Side-chain changes in a minibinder against a DUF3231 family protein

The site on this DUF3231 family protein from Bacillales posed a mixed chemical problem: a loop bearing exposed aromatic rings lay beside a helical surface rich in charged side chains. A 94-residue minibinder faced both, using its first and third helices. All structures and outcomes below were computational predictions, untested by experiment.

Target sequence: METEHNIRLTSSELASLWAGYMNNSMSYCVLKYFKEKTQDTEIKPILEFAIEITEIMIKDIKVIYEKENHAIPVGFSEKEDLNLNAPALYSDTFHLNFVHNMARHGMTSYGASFSGCARNDVLELFSKAIDLTRQLYNKSLNVLLEKGLYSRSASIPIPDKVEFIEKQGYLTGWFGERRPMNALEIMHLYNNMQRNAIGKALLLGFGQTAGLQEVRNYMVRGANIASKVVEFMAQILNQENLSQTSTLDSDVLKSTTPPFSDKLMMFQVTMLSGMSLGYYGVALGTVSRRDLGAKFMRITLEAVQYAEDGANILIEHGWMEKSPSSIDNIEIAKLNRKQ

Starting binder: HFNFEGFDFNDNPQNLLINAMLFADMVQDFMNERERKGKPEDDAELVARVERAFKRFDRALSRLEAAGVDSASVKEAIALRALLRKALDRLKAS

Co-folded model of the target and the binder:
């Protein structure tokens, strides 16, 4: 059996470790603040467990970086990016919804990281991450259910026979000339509505508290984009006589004191935008009604522009940390010619 | 809010259909917002912009029809044109 220390990290392994470090260092700060401001005795332990997961991930990634003599990313830190003395910005209910959503996305993200890796130490790291994140999902779900806070998608009839689609009219859906949605379509609308409701509330709080006006404007714009997505999905579900859920807007408190640095807020929004683009892509590949596909296409186009504008703000302020990158052979040749 | 001028209605059947679908989604959003919030101050201008975009779509599709293009994309665009015309008639009538 070959030792894991004799095999170099691949580009995929470097990518997953770097993304893991950056996201976990950010999430540590966010979750520590949420825990500090949480009063509910059932929600606080969920946040403590989530913080422990971030600490484990940061520690384990550092061990691999040290073995490889890889520079430790700056990422995010309590000293530079967190103000625990800031007043509460969100309700305890919001903190629970946020961490549950974090666990949902973490399972997807760590699954993708694991499946792209081959070196035993990296595989073990992401295997542990998957298991811990699944536990976080289950624990947060149980508290949501106990408190009656879990939002359920619509009930639809259970099929009593197998049918096959025989007409291309199944694929159309414009201007009231449409079939009822199937379960896959409802799932994508509902899940994207819920994620954007959480994102909207998060960005309202960031818009209230970010230090730079440019960042505040960007956060308010993002909240408006998320609000439009929630409205679109709610209207489609309502037109189909399907249930929808409340927003989280009332869970944003009045504080204007920043709990996080603008750098952290911008990175958090970047991660949310990337996750949303991924989920919109899955929806585009899954929904059969063309009107729903067109809706997701338009949402995606706006999200791409929003993400590009966010990247420009990060670059302007020197907040975009460079990920591991391939060699620029042309630039090396230019530098050598100066000799 | 609504950029009805932003669609590329060219003679490629698949591109024409995709742009028509994006246009139709924007028209649906306009109609839904109108129903929920009432007519905006610039309603007549917005309806005129929808009609101009529809005419551009109709002209491009008509060229494909006249050229005898018989693709799945053209058939779908023809069906969508009929629905968009009905939507436009409703916008103009109210």
């Amino acid at each position: 059996m070959e030792t894991e220390h004799n095999i170099r990290l691949t580009s995929s392994e470097l990518a997953s470790l770097w993304a893991g470090y950056m996201n976990n260092s950010m999430s540590y700060c966010v979750l520590k603040y949420f825990k500090e401001k949480t009063q509910d005795t059932e929600i606080k332990p969920i946040l403590e467990f989530a913080i422990e997961i971030t600490e484990i991930m940061i520690k384990d990634i550092k061990v691999i970086y040290e073995k490889e003599n890889h520079a430790i990313p700056v990422g995010f830190s309590e000293k530079e990016d967190l103000n625990l003395n800031a007043p509460a910005l969100y309700s305890d209910t919001f903190h629970l919804n946020f961490v549950h959503n974090m666990a949902r996305h973490g399972m997807t993200s760590y699954g993708a990281s694991f499946s792209g890796c081959a070196r035993n130490d990296v595989l073990e790291l992401f295997s542990k991450a998957i298991d811990l994140t699944r536990q976080l999902y289950n624990k947060s779900l149980n508290v949501l259910l106990e408190k009656g806070l879990y939002s359920r998608s619509a009930s639809i009839p259970i099929p009593d026979k197998v049918e096959f689609i025989e007409k291309q009219g199944y694929l159309t859906g414009w201007f009231g000339e449409r079939r009822p949605m199937n379960a896959l379509e409802i799932m994508h609308l509902y899940n994207n509505m819920q994620r954007n409701a959480i994102g909207k509330a998060l960005l309202l709080g960031f818009g209230q508290t970010a230090g730079l006006q440019e960042v505040r404007n960007y956060m308010v714009r993002g909240a408006n984009i998320a609000s439009k997505v929630v409205e679109f999905m709610a209207q489609i579900l309502n037109q189909e006589n399907l249930s929808q859920t409340s927003t989280l807007d009332s869970d944003v408190l009045k504080s204007t004191t920043p709990p996080f640095s603008d750098k952290l807020m911008m990175f958090q929004v970047t991660m949310l935008s990337g996750m949303s683009l991924g989920y919109y892509g899955v929806a585009l590949g899954t929904v059969s009604r063309r009107d729903l596909g067109a809706k997701f296409m338009r949402i995606t186009l706006e999200a791409v522009q929003y993400a590009e504008d966010g990247a420009n703000i990060l670059i302007e302020h020197g907040w975009m940390e460079k990920s591991p990158s391939s060699i620029d052979n042309i630039e090396i040749a230019k530098l050598n010619r100066k000799q | 809010h609504f950029n009805f001028e932003g669609f590329d209605f060219n003679d490629n059947p698949q591109n024409l259909l995709i742009n028509a679908m994006l246009f139709a989604d924007m028209v649906q959003d306009f109609m839904n917002e109108r129903e929920r919030k009432g007519k905006p101050e610039d309603d007549a201008e917005l309806v005129a912009r929808v009609e101009r975009a529809f005419k551009r779509f109709d002209r491009a599709l008509s060229r494909l029809e006249a050229a005898g293009v018989d693709s799945a994309s053209v058939k779908e665009a023809i069906a969508l044109r009929a629905l968009l015309r009905k939507a436009l008639d409703r916008l103009k009538a109210s």

The target's loop presented Trp174, Phe175 and Glu177, and its helical surface included Arg290, Lys295 and Arg298. Each design was made from, and compared with, the best binder so far, called the parent.

The first design, R36L, replaced a helix 1 arginine that formed a salt bridge with target Glu231. Here the mutation left predicted binding about steady. Leu36 rested against target Gln235 instead, suggesting that the bridge was dispensable. The starting binder remained the parent.

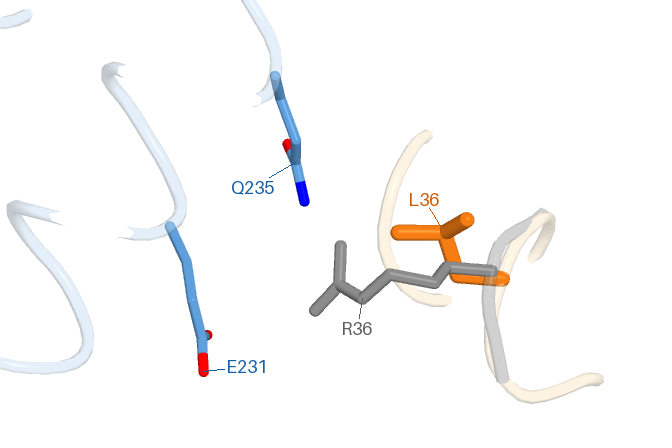
R36L near target Glu231 and Gln235, with the old side chain in gray, the new one in orange and target residues in blue. In every panel, a dashed line is a polar contact in that particular model; the discussion ignores those that don't recur across predictions.

L83H changed a helix 3 leucine that touched target Trp174, Phe175 and Glu177. Compared with the parent, this binder showed a gain in predicted affinity. His83 kept those contacts, and binder Lys86 gained a salt bridge with Glu177. A polar ring may have suited this partly aromatic, partly acidic surface better than leucine. L83H was carried forward.

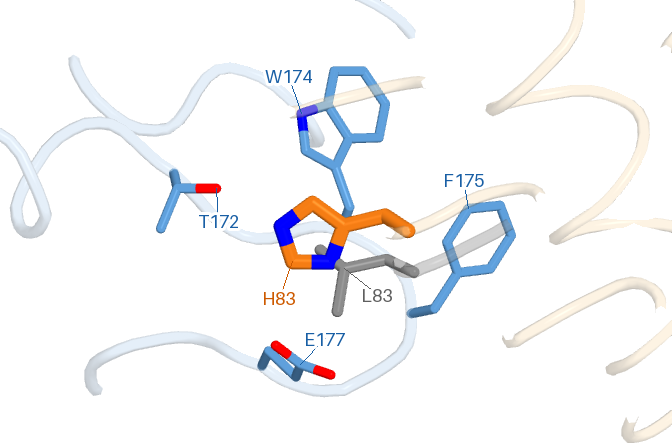
L83H with target Thr172, Trp174, Phe175 and Glu177.

N32D/L84F altered a helix 1 asparagine that grazed target Gln235 and Gln239, and a helix 3 leucine lying against target Phe175. After these mutations, computed affinity rose above the parent's. Asp32 settled against Gln235 and Phe84 against Phe175, while binder His83 left Phe175 and hydrogen-bonded to target Glu177. Aromatic packing may have helped, but neither mutation was tested alone. Both were kept.

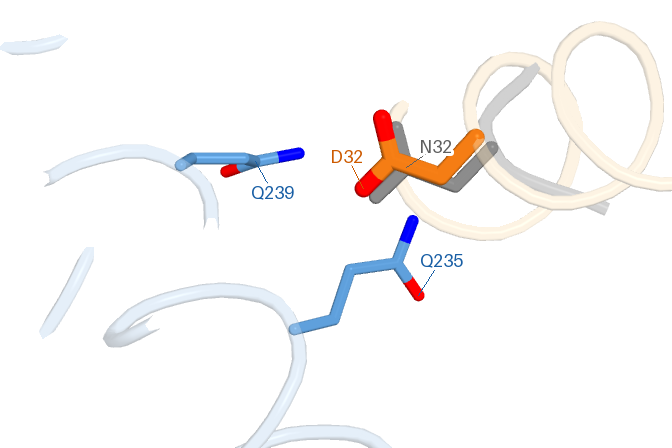
N32D with target Gln235 and Gln239.

Q28W/H83L replaced a helix 1 glutamine that touched target Phe175 and hydrogen-bonded to its backbone, and reverted the histidine bonded to target Glu177. Predicted binding by this variant trailed far behind the parent's. Trp28 lay against target Arg178 and Ile236 instead, and Leu83 touched Trp174 and Phe175 but not Glu177. Lost hydrogen bonds to the loop were a plausible cause, and leucine had already fared less well at 83, though the tryptophan's share was unresolved. Both were discarded.

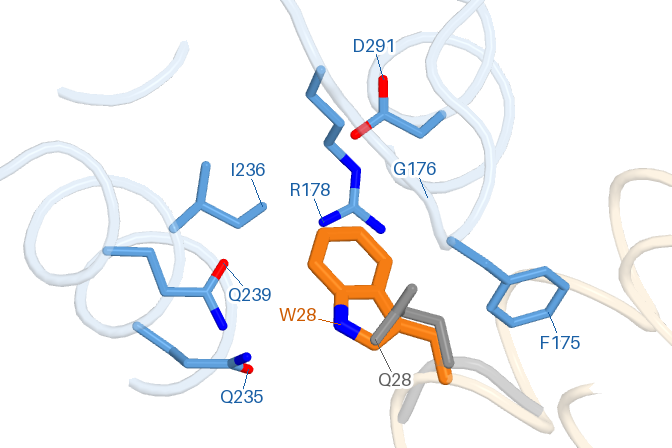
Q28W with target Phe175, Gly176, Arg178, Gln235, Ile236, Gln239 and Asp291.

D25N/L80A changed a helix 1 aspartate that touched target Ala294 and formed salt bridges with Lys295 and Arg298, along with a helix 3 leucine against target Trp174. The mutant looked like a large step backward in modelled binding, and was rejected. Asn25 hydrogen-bonded to both basic residues and the backbone of target Asp291, and Ala80 still reached Trp174, but binder Met21, Leu22 and Arg90 lost contacts. Neutral hydrogen bonds may have been poor substitutes for ion pairs, or alanine may have covered too little of the tryptophan.

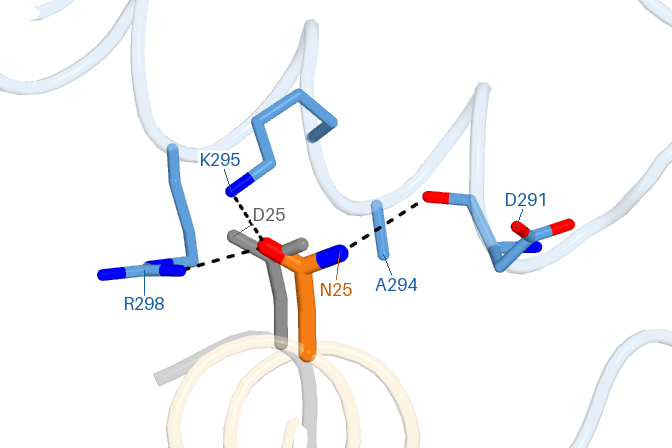
D25N with target Asp291, Ala294, Lys295 and Arg298.

L22R replaced a helix 1 leucine nestled against target Met297, Arg298 and Leu301. Here the mutation sharply lowered predicted binding. Arg22 retained only Leu301, and binder Met26 lost contact with Arg298. A positive charge probably fitted badly on a nonpolar patch beside a target arginine. The parent was retained.

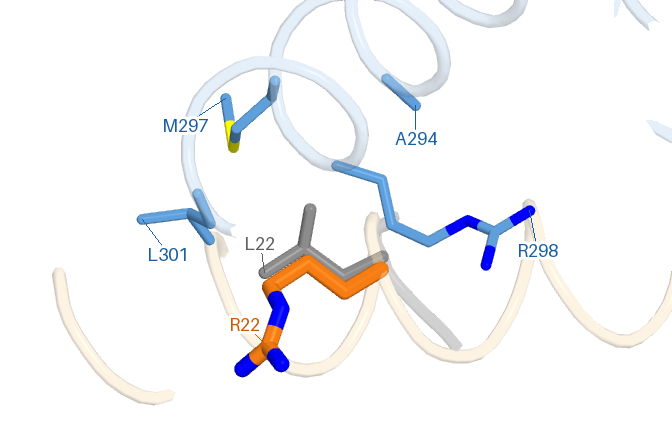
L22R with target Ala294, Met297, Arg298 and Leu301.

E76R reversed the charge of a helix 3 glutamate that formed a salt bridge with target Arg290. Relative to the parent, this binder showed a large loss of computed affinity. Arg76 stayed close to Arg290, making repulsion between like charges the likely reason. Glu76 was kept.

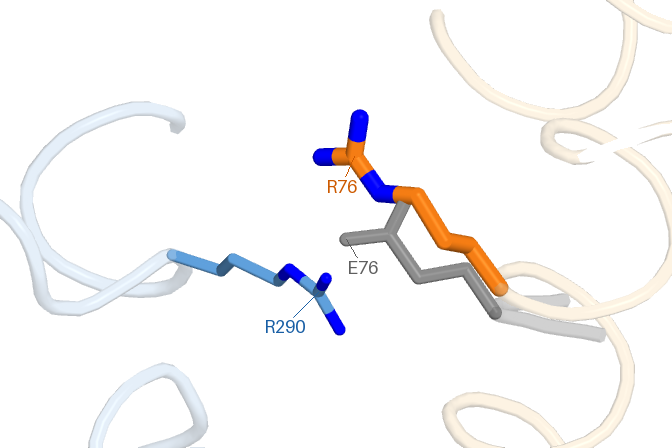
E76R with target Arg290.

D25Q/H83F/R90F removed the aspartate paired with target Lys295 and Arg298, the histidine bonded to Glu177, and a helix 3 arginine hydrogen-bonded to the Phe175 backbone. After these mutations, expected affinity fell far below the parent's, and none was adopted. The binder could not be placed reliably on the target, so new contacts were unknown. Losing polar anchors on both parts of the site may have been responsible.

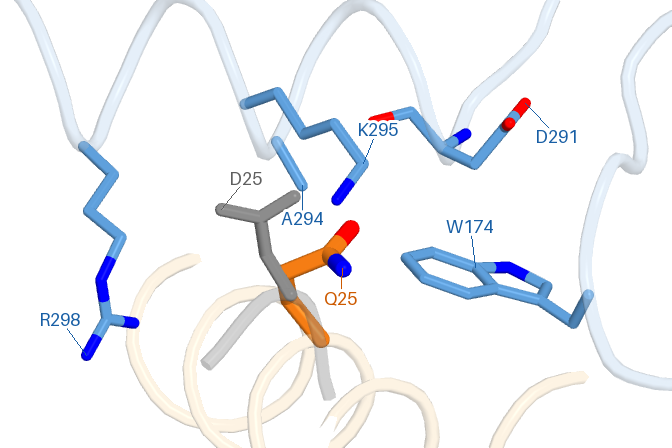
D25Q with target Trp174, Asp291, Ala294, Lys295 and Arg298.

R36K shortened an arginine that, in this parent, hydrogen-bonded to target Gln235. Predicted binding by the variant resembled that of the parent, which stayed in place. Lys36 only brushed Gln235. Together with the leucine result, this suggested that position 36 contributed little.

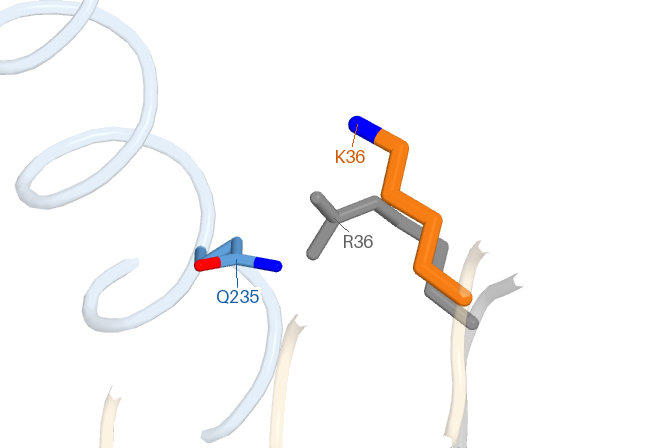
R36K with target Gln235.

A24M/R90V enlarged a helix 1 alanine tucked against target Trp174 and Phe175, and removed the arginine bonded to the Phe175 backbone. The mutant appeared to be a major setback for predicted binding, and was dropped. Met24 touched the same rings, Val90 made no lasting target contact, and binder Met21, Asp32 and His83 each lost contacts. Crowding at 24, the missing hydrogen bond, or both could have been the cause.

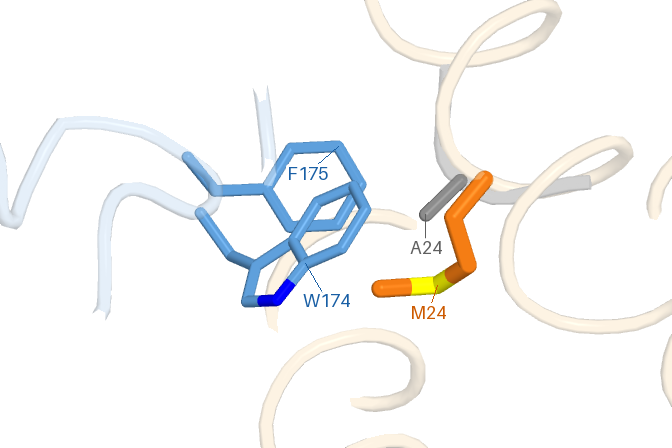
A24M with target Trp174 and Phe175.

D25E lengthened the aspartate paired with target Lys295 and Arg298 by one methylene group. Here the mutation greatly lowered computed binding. Glu25 kept the salt bridges, and the only contact lost was between binder Met21 and target Met297, so contacts hardly explained the size of the drop. Aspartate's short reach may have mattered alongside its charge, and Asp25 was retained.

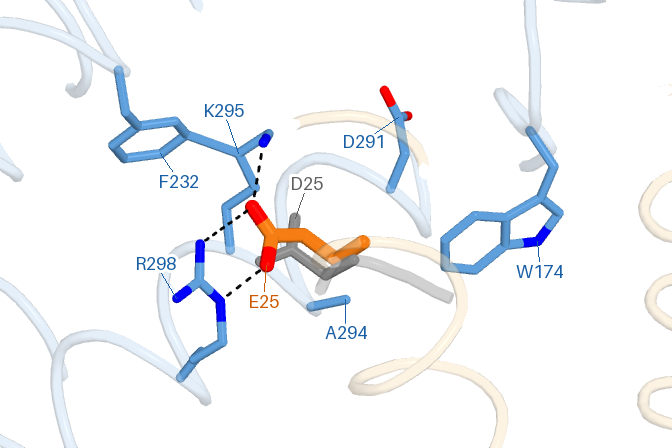
D25E with target Trp174, Phe232, Asp291, Ala294, Lys295 and Arg298.

V27L enlarged a helix 1 valine that touched target Phe175. In comparison with the parent, this binder showed a loss of predicted affinity and was set aside. Leu27 still touched Phe175, and binder His83 regained contact with that ring. The contacts did not explain the loss, although the space may have suited the smaller valine.

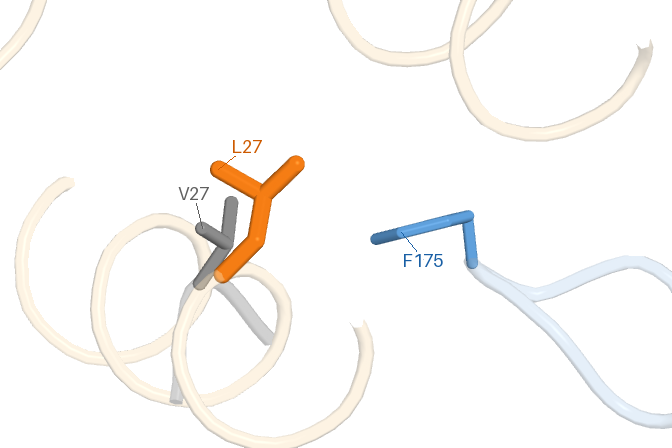
V27L with target Phe175.

E76Q neutralized the glutamate paired with target Arg290. After this mutation, modelled affinity was roughly on par with that of the parent, which was retained. Gln76 hydrogen-bonded to Arg290. Given the arginine result, this position seemed to accept an acidic or neutral polar partner, but not a positive one.

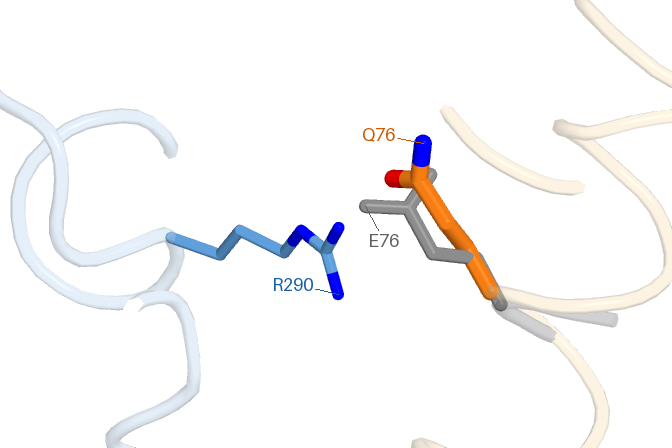
E76Q with target Arg290.

K37N/A79E/K86R changed Lys37 in helix 1 and Ala79 in helix 3, neither in sustained contact with the target, and the helix 3 lysine paired with target Glu177. Predicted binding by this variant surpassed the parent's. Asn37 stayed clear of the target, Glu79 grazed Thr172 and Arg290, and Arg86 kept the salt bridge, while binder Gln28 stopped resting against Phe175. Arginine may have engaged Glu177 better, or Glu79 may have complemented Arg290, but no mutation was isolated. All three were carried forward.

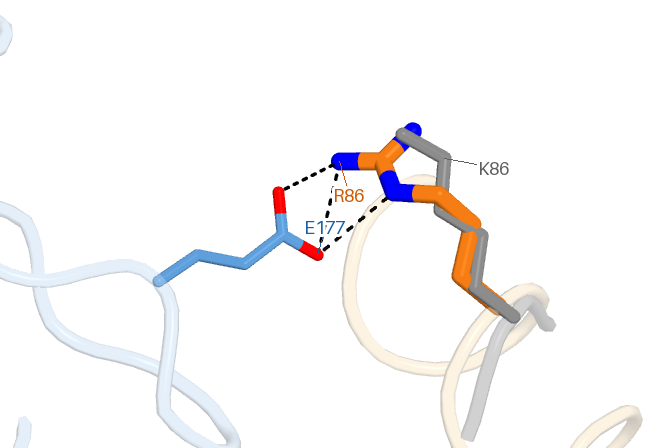
K86R with target Glu177.

M21V/R86L/A87L altered a helix 1 methionine touching target Trp174, Ala294 and Met297, the arginine paired with Glu177, and a helix 3 alanine against Phe175. The mutant looked far weaker in predicted binding, and was rejected. No trustworthy bound arrangement emerged. Shortening the methionine, removing the salt bridge and crowding Phe175 were all possible causes.

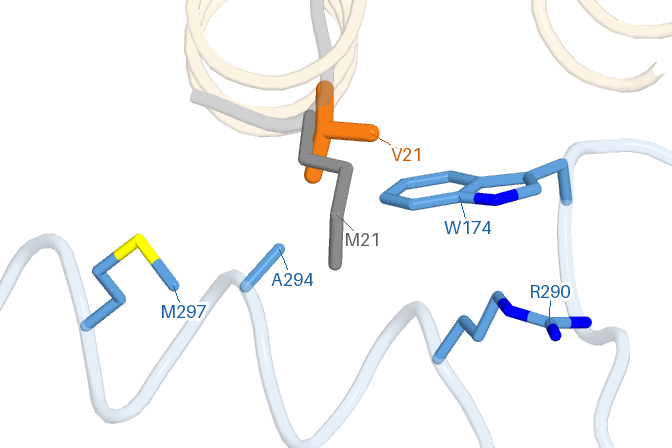
M21V with target Trp174, Arg290, Ala294 and Met297.

The best design overall carried N32D/K37N/A79E/L83H/L84F/K86R. Its interface was modelled with confidence, and its predicted binding far exceeded that of the starting binder.

Final binder: HFNFEGFDFNDNPQNLLINAMLFADMVQDFMDERERNGKPEDDAELVARVERAFKRFDRALSRLEAAGVDSASVKEAIELRAHFRRALDRLKAS

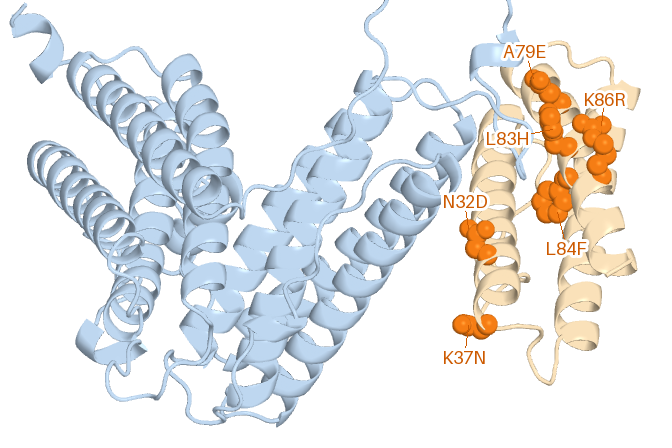
The final complex, with the target in pale blue, the binder in pale orange and side chains differing from the start as orange spheres.

On the target's helical surface, the predictions favored a short acid, binder Asp25, against Lys295 and Arg298, a nonpolar Leu22 against Met297 and Leu301, and glutamate or glutamine at 76 facing Arg290. Binder Asp29 also paired with Lys295 and Arg298 but was never varied. At the target's loop, they favored histidine over leucine at 83 and valine over leucine at 27. The best design also surrounded Trp174 and Phe175 with Met21, Ala24, Leu80, Phe84 and Ala87, and offered Arg86 to Glu177 and Arg90 to the Phe175 backbone, although these were only tested in combined mutations. Position 36 was tolerant. The predictions argued against arginine at 22 or 76, a longer acid at 25 and, less certainly, added bulk at 24, 28 or 87 or the removal of polar contacts with the loop.